The target is adenylate kinase from Pseudomonadota.

Target sequence: MNLILFGPPGAGKGTQSSFLVESENMFQLSTGDLLRAELKSGSDLSKQLKEIMDAGKLVSDDIINNLIEKKISGPSVKNNIIFDGFPRNLEQAKSLDDMLDKYNQKISAIINLKVDYSVLVKRISGRVSCSICKKPFNEFFDPPVEPNNCSNNKCDSRELIKRSDDNESTVTNRLKTYDDQTLPILDYYRKKGIVKDVDAMKAINEVTGEIKSIISNL

Starting nanobody, numbered sequentially along the chain: DVQLVESGGGLVQPGGSLRLSCAASGFTSSISAMGWFRQAPGKEREFIGAIRLEYNFIFYAVSVKGRFTISRDNSKNTLYLQMNSLRPEDTAVYYCAAILSANFDKAENYDYWGQGTLVTVSS

The predicted pose of the binder on its target:
């Protein structure tokens, strides 16, 4: 069976993908990994790809589709792929369906990790840690006793550090970009009746258990 | 049939606050987001903010971020806009809107609109 795994940044998609690879013996298909492997191959395509990337240009969908088709048509991963980070737009989704059909394959399910975005924004943007003892806090869900001061009894640090890309504006803009890209793709697959929504607000092991149940019923 | 009815507009002094309400009826599962827009005389409708209902994702225009807050009451199908630190340039007719699918920050993408409620910020 072939799966697509969707989830916004911070939804736990990487964790669930890794579990499916290890416990279900699936092949995780990442377009980044396919590009890196092709660059190392020494093929004519690898030389073309190197020129594009050295010029700072985006890799065309034609090249990406070629690499995906090579993997789909190969004997080692036939009908046993998790697509991660692809498709990223409606055109890619339609091309992927056509490509799979060519080899008598299909996407069996879209596993959509549902999260409450307001909670997700607070989880990421509220993260702070002590500069010295590294104890983590969250300004919204696990605040320090005093603002900007480490509350670890074994630490005298008065400085809490926030990552530069964890601010609310940056996180919200990343989620807006994800929402804009993902909604048309989900709509396309919902019309096909293959989207399986999973409550990703639950504990990691409960999310994994729900995904396993979905897969066993496919 | 989706119907949207705004209320809570009025006259307020600079620095004041108002809370707008949008009562929704006839909602279907196909409504993906609800938003607030405003239109000052002689200007195009300006995006204020929206909520993607399925994911509880709230996004604000830069012009109002930090001053305006969107919330909703699902039990009453009501969307709220809390407006704080109001300025004379916030004077406009405020519209509630709902979208089936598409990017929610563009007025032309919205399928359903309320009639609007006037907010006037003046001393």
């Amino acid at each position: 069976m072939n799966l697509i795994l969707f989830g916004p940044p911070g939804a736990g998609k990487g964790t669930q993908s890794s579990f499916l690879v290890e416990s279900e013996n699936m092949f995780q298909l990442s377009t980044g990994d396919l590009l890196r492997a092709e660059l190392k191959s020494g093929s004519d395509l690898s030389k073309q790809l190197k020129e594009i990337m050295d010029a700072g240009k985006l890799v065309s969908d034609d090249i990406i589709n070629n690499l995906i088709e090579k993997k789909i048509s190969g004997p080692s991963v036939k009908n046993n792929i998790i697509f991660d980070g692809f498709p990223r737009n409606l055109e890619q989704a339609k091309s992927l369906d056509d490509m799979l059909d060519k080899y008598n394959q299909k996407i069996s399910a879209i596993i959509n990790l549902k999260v409450d975005y307001s909670v997700l924004v607070k989880r990421i943007s509220g993260r702070v840690s002590c500069s010295i003892c590294k104890k983590p806090f969250n300004e919204f869900f696990d605040p320090p006793v005093e603002p900007n001061n480490c509350s670890n009894n074994k630490c005298d640090s008065r400085e809490l550090i926030k990552r530069s890309d964890d601010n609310e504006s940056t996180v919200t803009n990343r989620l807006k970009t994800y929402d804009d890209q993902t909604l048309p793709i989900l709509d396309y697959y919902r019309k096909k009746g293959i989207v399986k929504d999973v409550d990703a607000m639950k504990a990691i092991n409960e999310v994994t258990g729900e995904i396993k149940s979905i897969i066993s019923n496919l | 049939d989706v119907q949207l009815v705004e209320s809570g507009g009025g006259l307020v002094q600079p620095g004041g606050s108002l809370r707008l309400s949008c009562a929704a009826s006839g909602f279907t599962s196909s409504i993906s987001a609800m938003g607030w827009f405003r239109q000052a005389p002689g200007k195009e409708r300006e995006f204020i903010g929206a909520i993607r209902l399925e994911y509880n994702f709230i996004f604000y225009a830069v012009s109002v971020k930090g001053r305006f807050t969107i919330s909703r009451d699902n039990s009453k199908n009501t969307l709220y806009l809390q407006m704080n630190s109001l300025r004379p340039e916030d004077t406009a007719v405020y519209y509630c809107a709902a979208i089936l699918s598409a990017n929610f920050d563009k007025a032309e993408n919205y399928d359903y609109w309320g009639q609007g409620t006037l907010v006037t910020v003046s001393s």

All structures and binding changes here are computed predictions, not measurements.

What is the verdict on the binder mutations Tyr55Ala and Ala107Glu together? They are predicted to be beneficial, and this variant becomes the incumbent, the design on which further mutations are made. In CDR2, Tyr55 rests against target Lys114 and Tyr117 and makes a backbone-to-backbone hydrogen bond with the latter. Alanine gives up the Lys114 contact but keeps both interactions with Tyr117, so the large ring appears dispensable. Position 107, in CDR3, makes no lasting contact before or after. Since the mutations arrive together, neither can claim the gain alone.

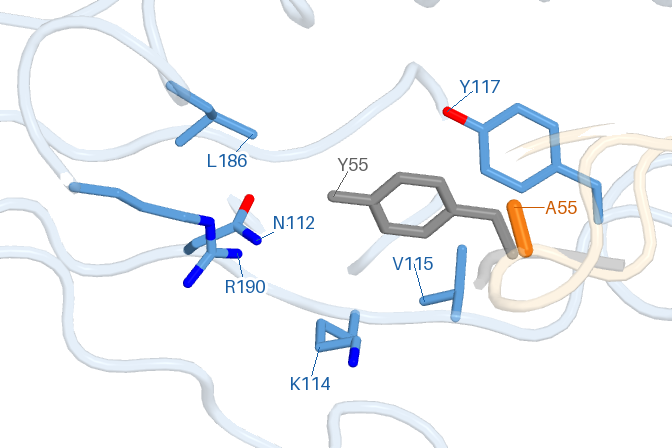
Tyr55Ala near target Lys114 and Tyr117, with the old side chain in gray, the new one in orange and target residues in blue. These views use one predicted model apiece and draw its polar contacts as dashes; a bond that most other predictions lack is treated as absent in the text.

Does binding survive Asn56Ile with Ala102Tyr intact? No, it is predicted to weaken greatly, and the incumbent stays. The binder's Asn56, in CDR2, hydrogen-bonds to target Asp116 and Ser118. Isoleucine still touches Asp116 but makes neither bond, and the backbone bond from binder Ala55 to target Tyr117 also disappears. In CDR3, Tyr102 gains packing against target Leu183 and Pro184, while binder Arg52 also meets Leu183. The extra packing may be poor compensation for lost hydrogen bonds, though the tyrosine could itself be a burden.

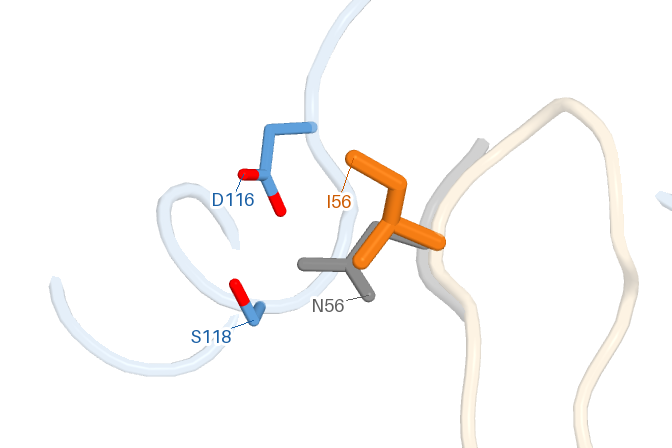
Asn56Ile beside target Asp116 and Ser118.

Should the Glu54Tyr variant bind worse than the incumbent? No, it is expected to bind about as well, and it is not carried forward. The binder's Glu54, in CDR2, forms a salt bridge with target Lys114. Tyrosine instead hydrogen-bonds to target Asp179 and lies against Leu183, and binder Arg52 gains packing with Asp179. One set of interactions seems to pay for the other.

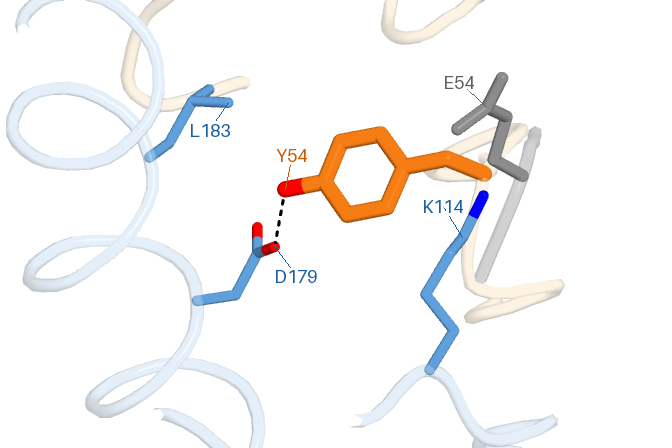
Glu54Tyr with target Lys114, Asp179 and Leu183.

If we introduce Asn56Leu and Phe104Tyr, should we expect improvement? No, expect a steep decline. The variant cannot be placed reliably on the target, so only the old contacts can guide us. Leucine lacks the amide that lets binder Asn56 bond to target Asp116 and Ser118, and tyrosine adds a hydroxyl to a CDR3 ring that leans on target Lys176. Both variants with a hydrophobic residue at 56 fare badly, which suggests that the amide matters, although each carries a second mutation.

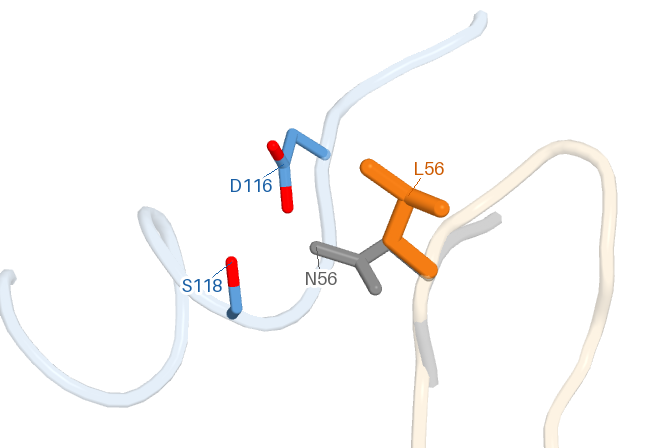
Asn56Leu beside target Asp116 and Ser118.

Does the Asp105Gln variant lose affinity for the target? Yes, the predicted loss is large. In the incumbent, Asp105 of CDR3 sits against Lys176, on a target helix, and forms a salt bridge with it. Glutamine can make hydrogen bonds, but it is longer and uncharged. No dependable binding pose emerges, and the missing charge pair is the likely reason.

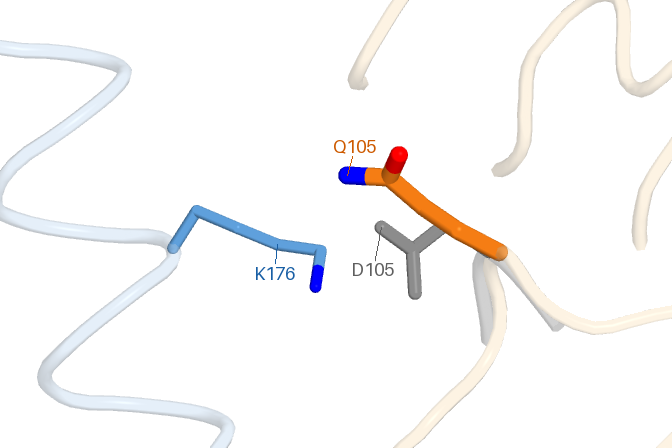
Asp105Gln laid onto the incumbent's pose, next to target Lys176.

What does Phe59Trp do to binding? It weakens predicted binding, so phenylalanine stays. The binder's Phe59, in CDR2, lies against target Thr172 and Lys176. Tryptophan keeps both neighbours and also reaches target Asn173, so the contacts do not explain the decline. Perhaps the larger ring fits this helical surface less comfortably; touching more of a target need not help.

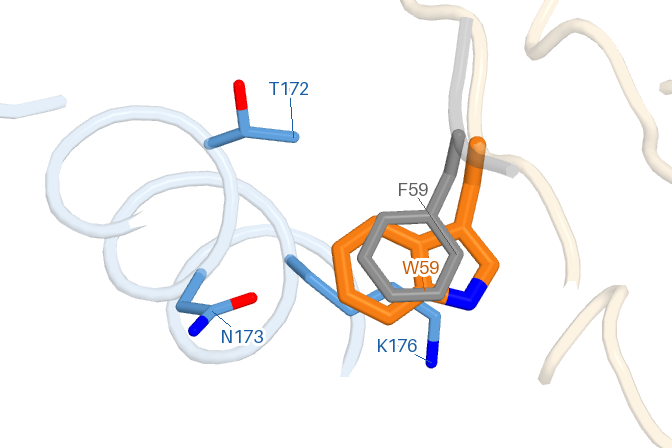
Phe59Trp with target Thr172, Asn173 and Lys176.

What is the verdict on Leu53Ser with Ala55Arg? Strongly detrimental, by prediction. Binder position 53 has no persistent target contact as either leucine or serine. Arg55 keeps the backbone bond and packing with target Tyr117 and even adds a salt bridge to Asp179, so the contacts offer no direct explanation. It might compete with binder Arg52, which already pairs with that aspartate, or losing Leu53 might unsettle CDR2.

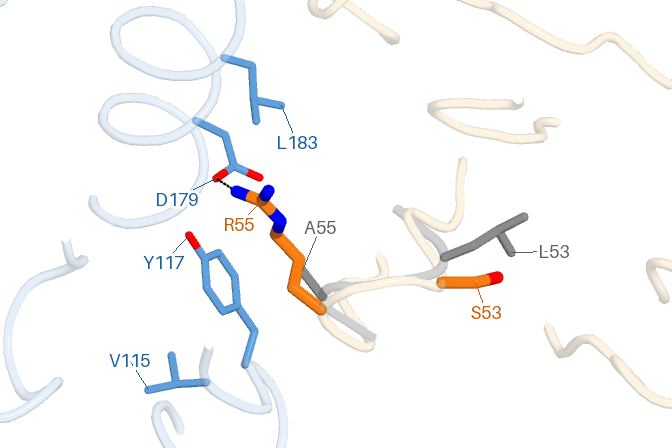
Ala55Arg and Leu53Ser with target Val115, Tyr117, Asp179 and Leu183.

Does binding come through Phe57Leu and Asp105Gln intact? No, modelled binding falls sharply, with no trustworthy pose. The binder's Phe57, in CDR2, nestles among target Tyr117, Thr172, Leu175, Lys176 and Asp179, and a smaller, branched leucine may fill that space poorly. But Asp105Gln is very damaging by itself, so this pair cannot tell us what the leucine costs.

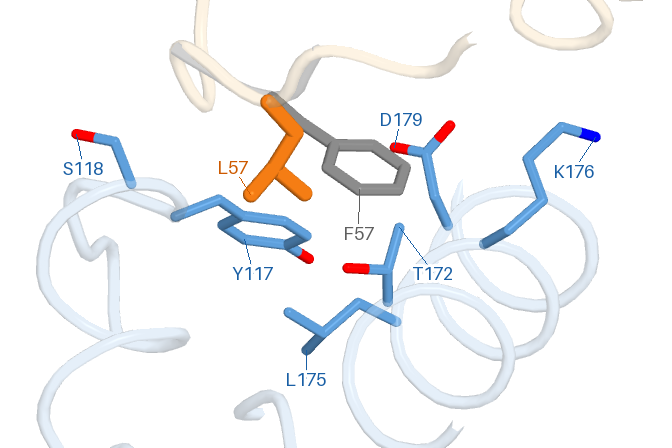
Phe57Leu laid onto the incumbent's pose, among target Tyr117, Thr172, Leu175, Lys176 and Asp179.

In sorting designs to keep, should we expect Ala55Asn to bind worse than the incumbent? Yes, it is predicted to be worse. Asparagine preserves alanine's backbone bond and packing with target Tyr117, but its neighbours suffer. Binder Glu54 loses its salt bridge to target Lys114, and binder Asn56 loses its hydrogen bond to target Ser118. The mutation seems to act by nudging the surrounding loop.

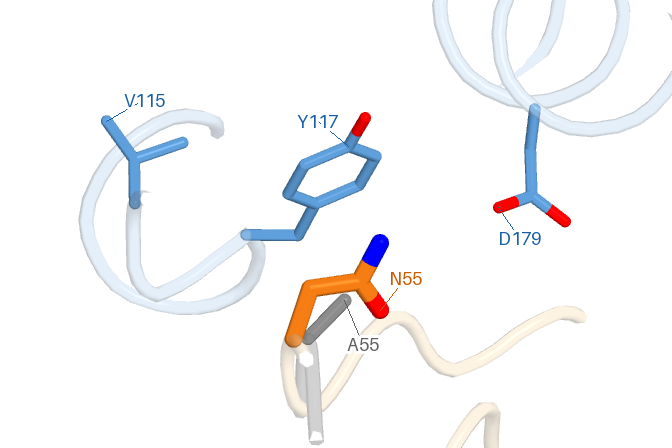
Ala55Asn near target Val115, Tyr117 and Asp179.

If we introduce Phe57Lys, should the binder improve? No, a large decline is expected, and the model finds no convincing way to seat the variant. The incumbent's ring contacts target Tyr117 and the helical stretch from Thr172 to Asp179. Lysine replaces that flat, nonpolar face with a flexible, charged chain, probably sacrificing packing while bringing a positive charge near target Lys176.

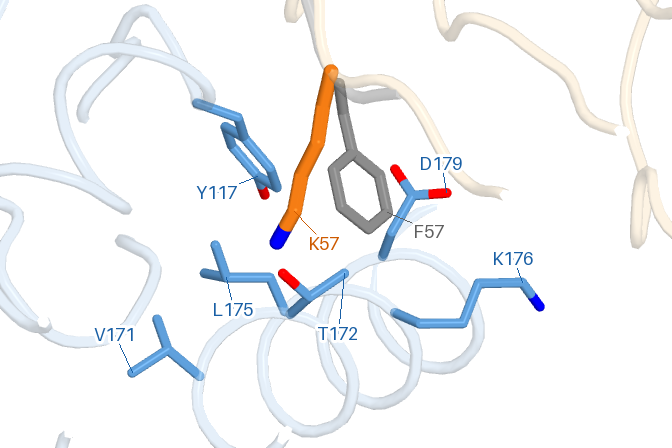
Phe57Lys laid onto the incumbent's pose, among target Tyr117, Thr172, Leu175, Lys176 and Asp179.

Does the variant with Ala55His and Ala102Gly lose affinity? No, predicted affinity is roughly preserved, and the incumbent keeps its place. His55 retains the backbone bond and packing with target Tyr117 and adds contact with Lys114, while binder Glu54 gains a salt bridge to target Arg190. Ala102 only grazes target Leu183, and glycine here has no sustained contact. The mutations may each be neutral, or their effects may cancel.

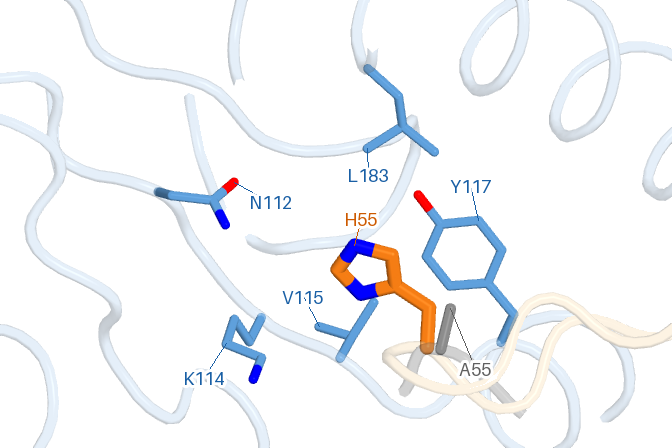
Ala55His near target Lys114, Val115 and Tyr117.

What does Phe57Tyr do to binding? It weakens predicted binding severely and leaves the pose uncertain. The only addition is a hydroxyl, but the binder's ring is closely surrounded by target residues, including Tyr117, Thr172 and Leu175. There may be no room for the oxygen, or no hydrogen-bond partner to repay its burial. Being aromatic is apparently not enough here.

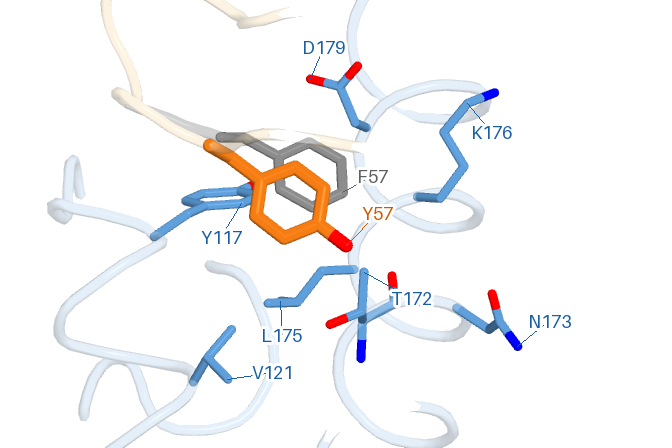
Phe57Tyr laid onto the incumbent's pose, among target Tyr117, Val121, Thr172, Leu175 and Lys176.

And the verdict on Arg52His? It is computed to be highly detrimental. The binder's Arg52, in CDR2, forms a salt bridge with target Asp179. Histidine is shorter and mostly uncharged at neutral pH, so it probably cannot maintain that pairing, although there is no reliable structure of the variant to check.

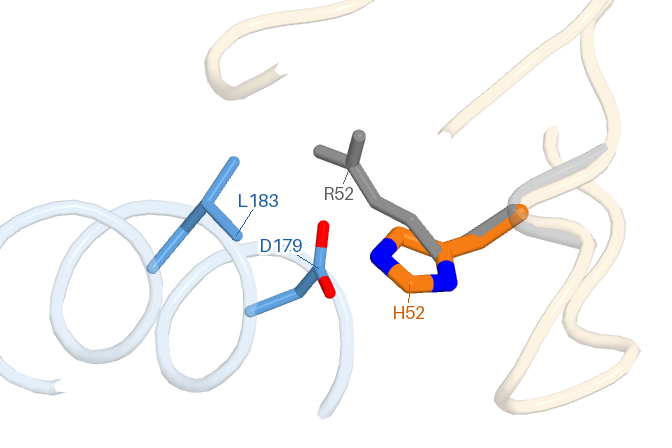
Arg52His laid onto the incumbent's pose, near target Asp179 and Leu183.

Does binding survive Arg52Tyr intact? No, the prediction is again much weaker binding, without a well-defined pose. Tyrosine reaches farther than histidine and can donate a hydrogen bond, but it offers target Asp179 no positive charge. Taken together, the two replacements suggest that this position needs arginine's charge, its flexible reach, or both.

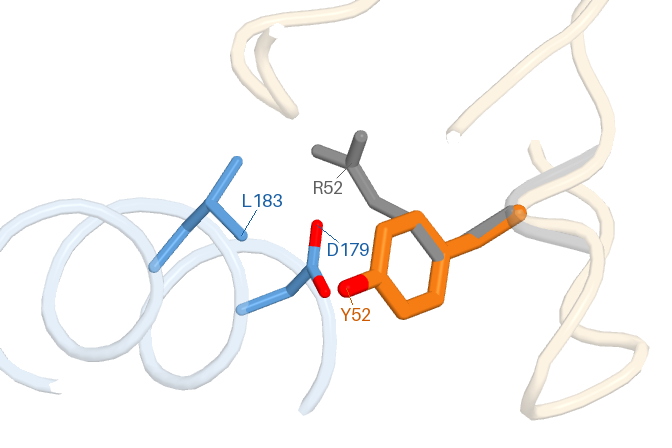
Arg52Tyr laid onto the incumbent's pose, near target Asp179 and Leu183.

Should the Asp105Tyr variant bind worse than the incumbent? Yes, far worse in the model. A bulky, neutral ring replaces the small acid that pairs with target Lys176, and the new contacts cannot be assigned with confidence. Glutamine and tyrosine differ widely in shape yet both fare badly here, which points to their shared lack of negative charge.

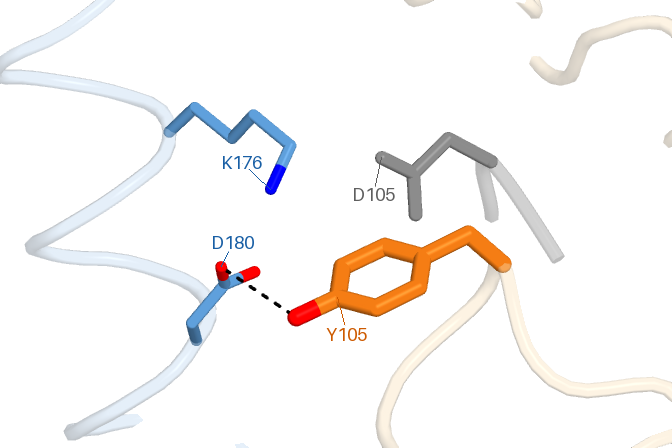
Asp105Tyr with target Lys176 and Asp180.

If we combine Arg52His with Ala55Ile, should we expect improvement? No, expect a large drop, with no credible pose to inspect. In the incumbent, Arg52 pairs with target Asp179 and Ala55 sits against target Tyr117. Arg52His alone is enough to cause a loss of this kind. The branched isoleucine does not rescue it, and its own effect remains unknown.

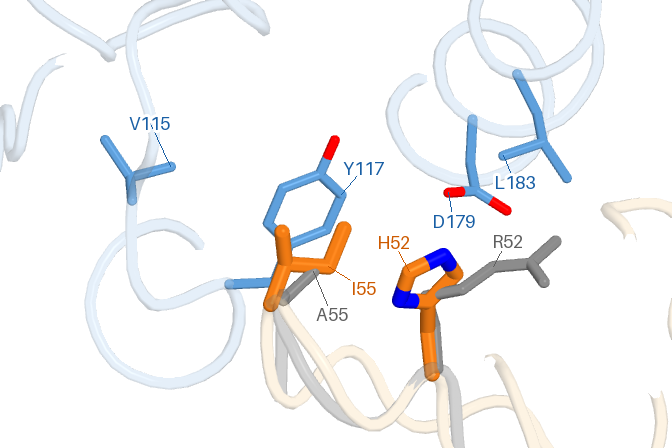
Ala55Ile and Arg52His laid onto the incumbent's pose, with target Val115, Tyr117, Asp179 and Leu183.

Does Ala102Gly by itself cost the binder affinity? No, it gains predicted affinity, and this variant becomes the incumbent. Alanine and glycine both merely brush target Leu183, so the contacts do not account for the gain. Glycine permits more backbone conformations and may let CDR3 settle more easily. Because the same mutation brings no net gain alongside Ala55His, the histidine probably offsets its benefit.

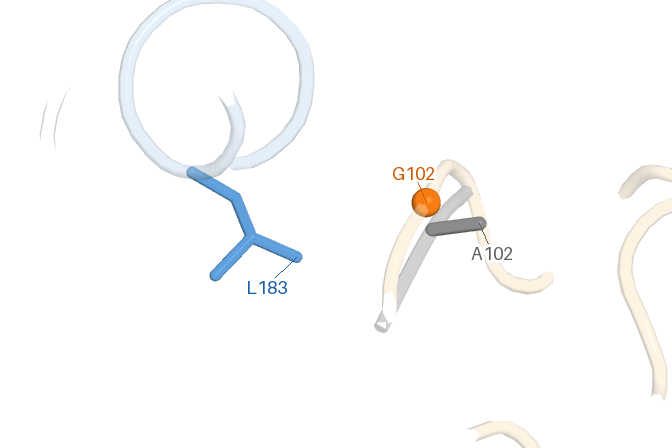
Ala102Gly beside target Leu183.

The best design overall carries Tyr55Ala, Ala102Gly and Ala107Glu. It is predicted to bind far better than the starting nanobody, and its interface is modelled with confidence.

Final sequence: DVQLVESGGGLVQPGGSLRLSCAASGFTSSISAMGWFRQAPGKEREFIGAIRLEANFIFYAVSVKGRFTISRDNSKNTLYLQMNSLRPEDTAVYYCAAILSGNFDKEENYDYWGQGTLVTVSS

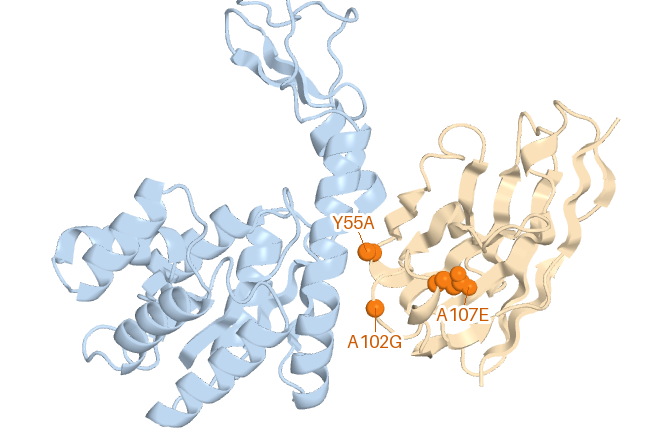
The whole final complex, with the target in pale blue, the binder in pale orange and the side chains that differ from the start as orange spheres.

What, then, does this target want from a binder? The predictions favor complementary charges along its helix: binder Arg52 for target Asp179, and binder Asp105 for target Lys176. They favor phenylalanine at binder position 57, tucked between target Tyr117 and that helix, and phenylalanine over tryptophan at 59. Binder Asn103 and Phe104 add packing against target Asp180 and Lys176 respectively, though neither is tested alone.

Along target residues 114 to 118, the favored design uses polar contacts. Binder Asn56 bonds to Asp116 and Ser118, the backbone of binder Ala55 bonds to Tyr117, and binder Glu54 pairs with Lys114, although tyrosine does about as well there. Small residues appear to suit binder positions 55 and 102, while Glu107 comes along with no demonstrated role of its own.

The predictions argue against removing the charge at binder position 52 or 105, adding a hydroxyl or a charge at 57, enlarging the ring at 59 and, less certainly, putting a hydrophobic residue at 56. They also caution against judging a mutation by the contacts it adds, since several variants gain contacts and fare no better, or worse.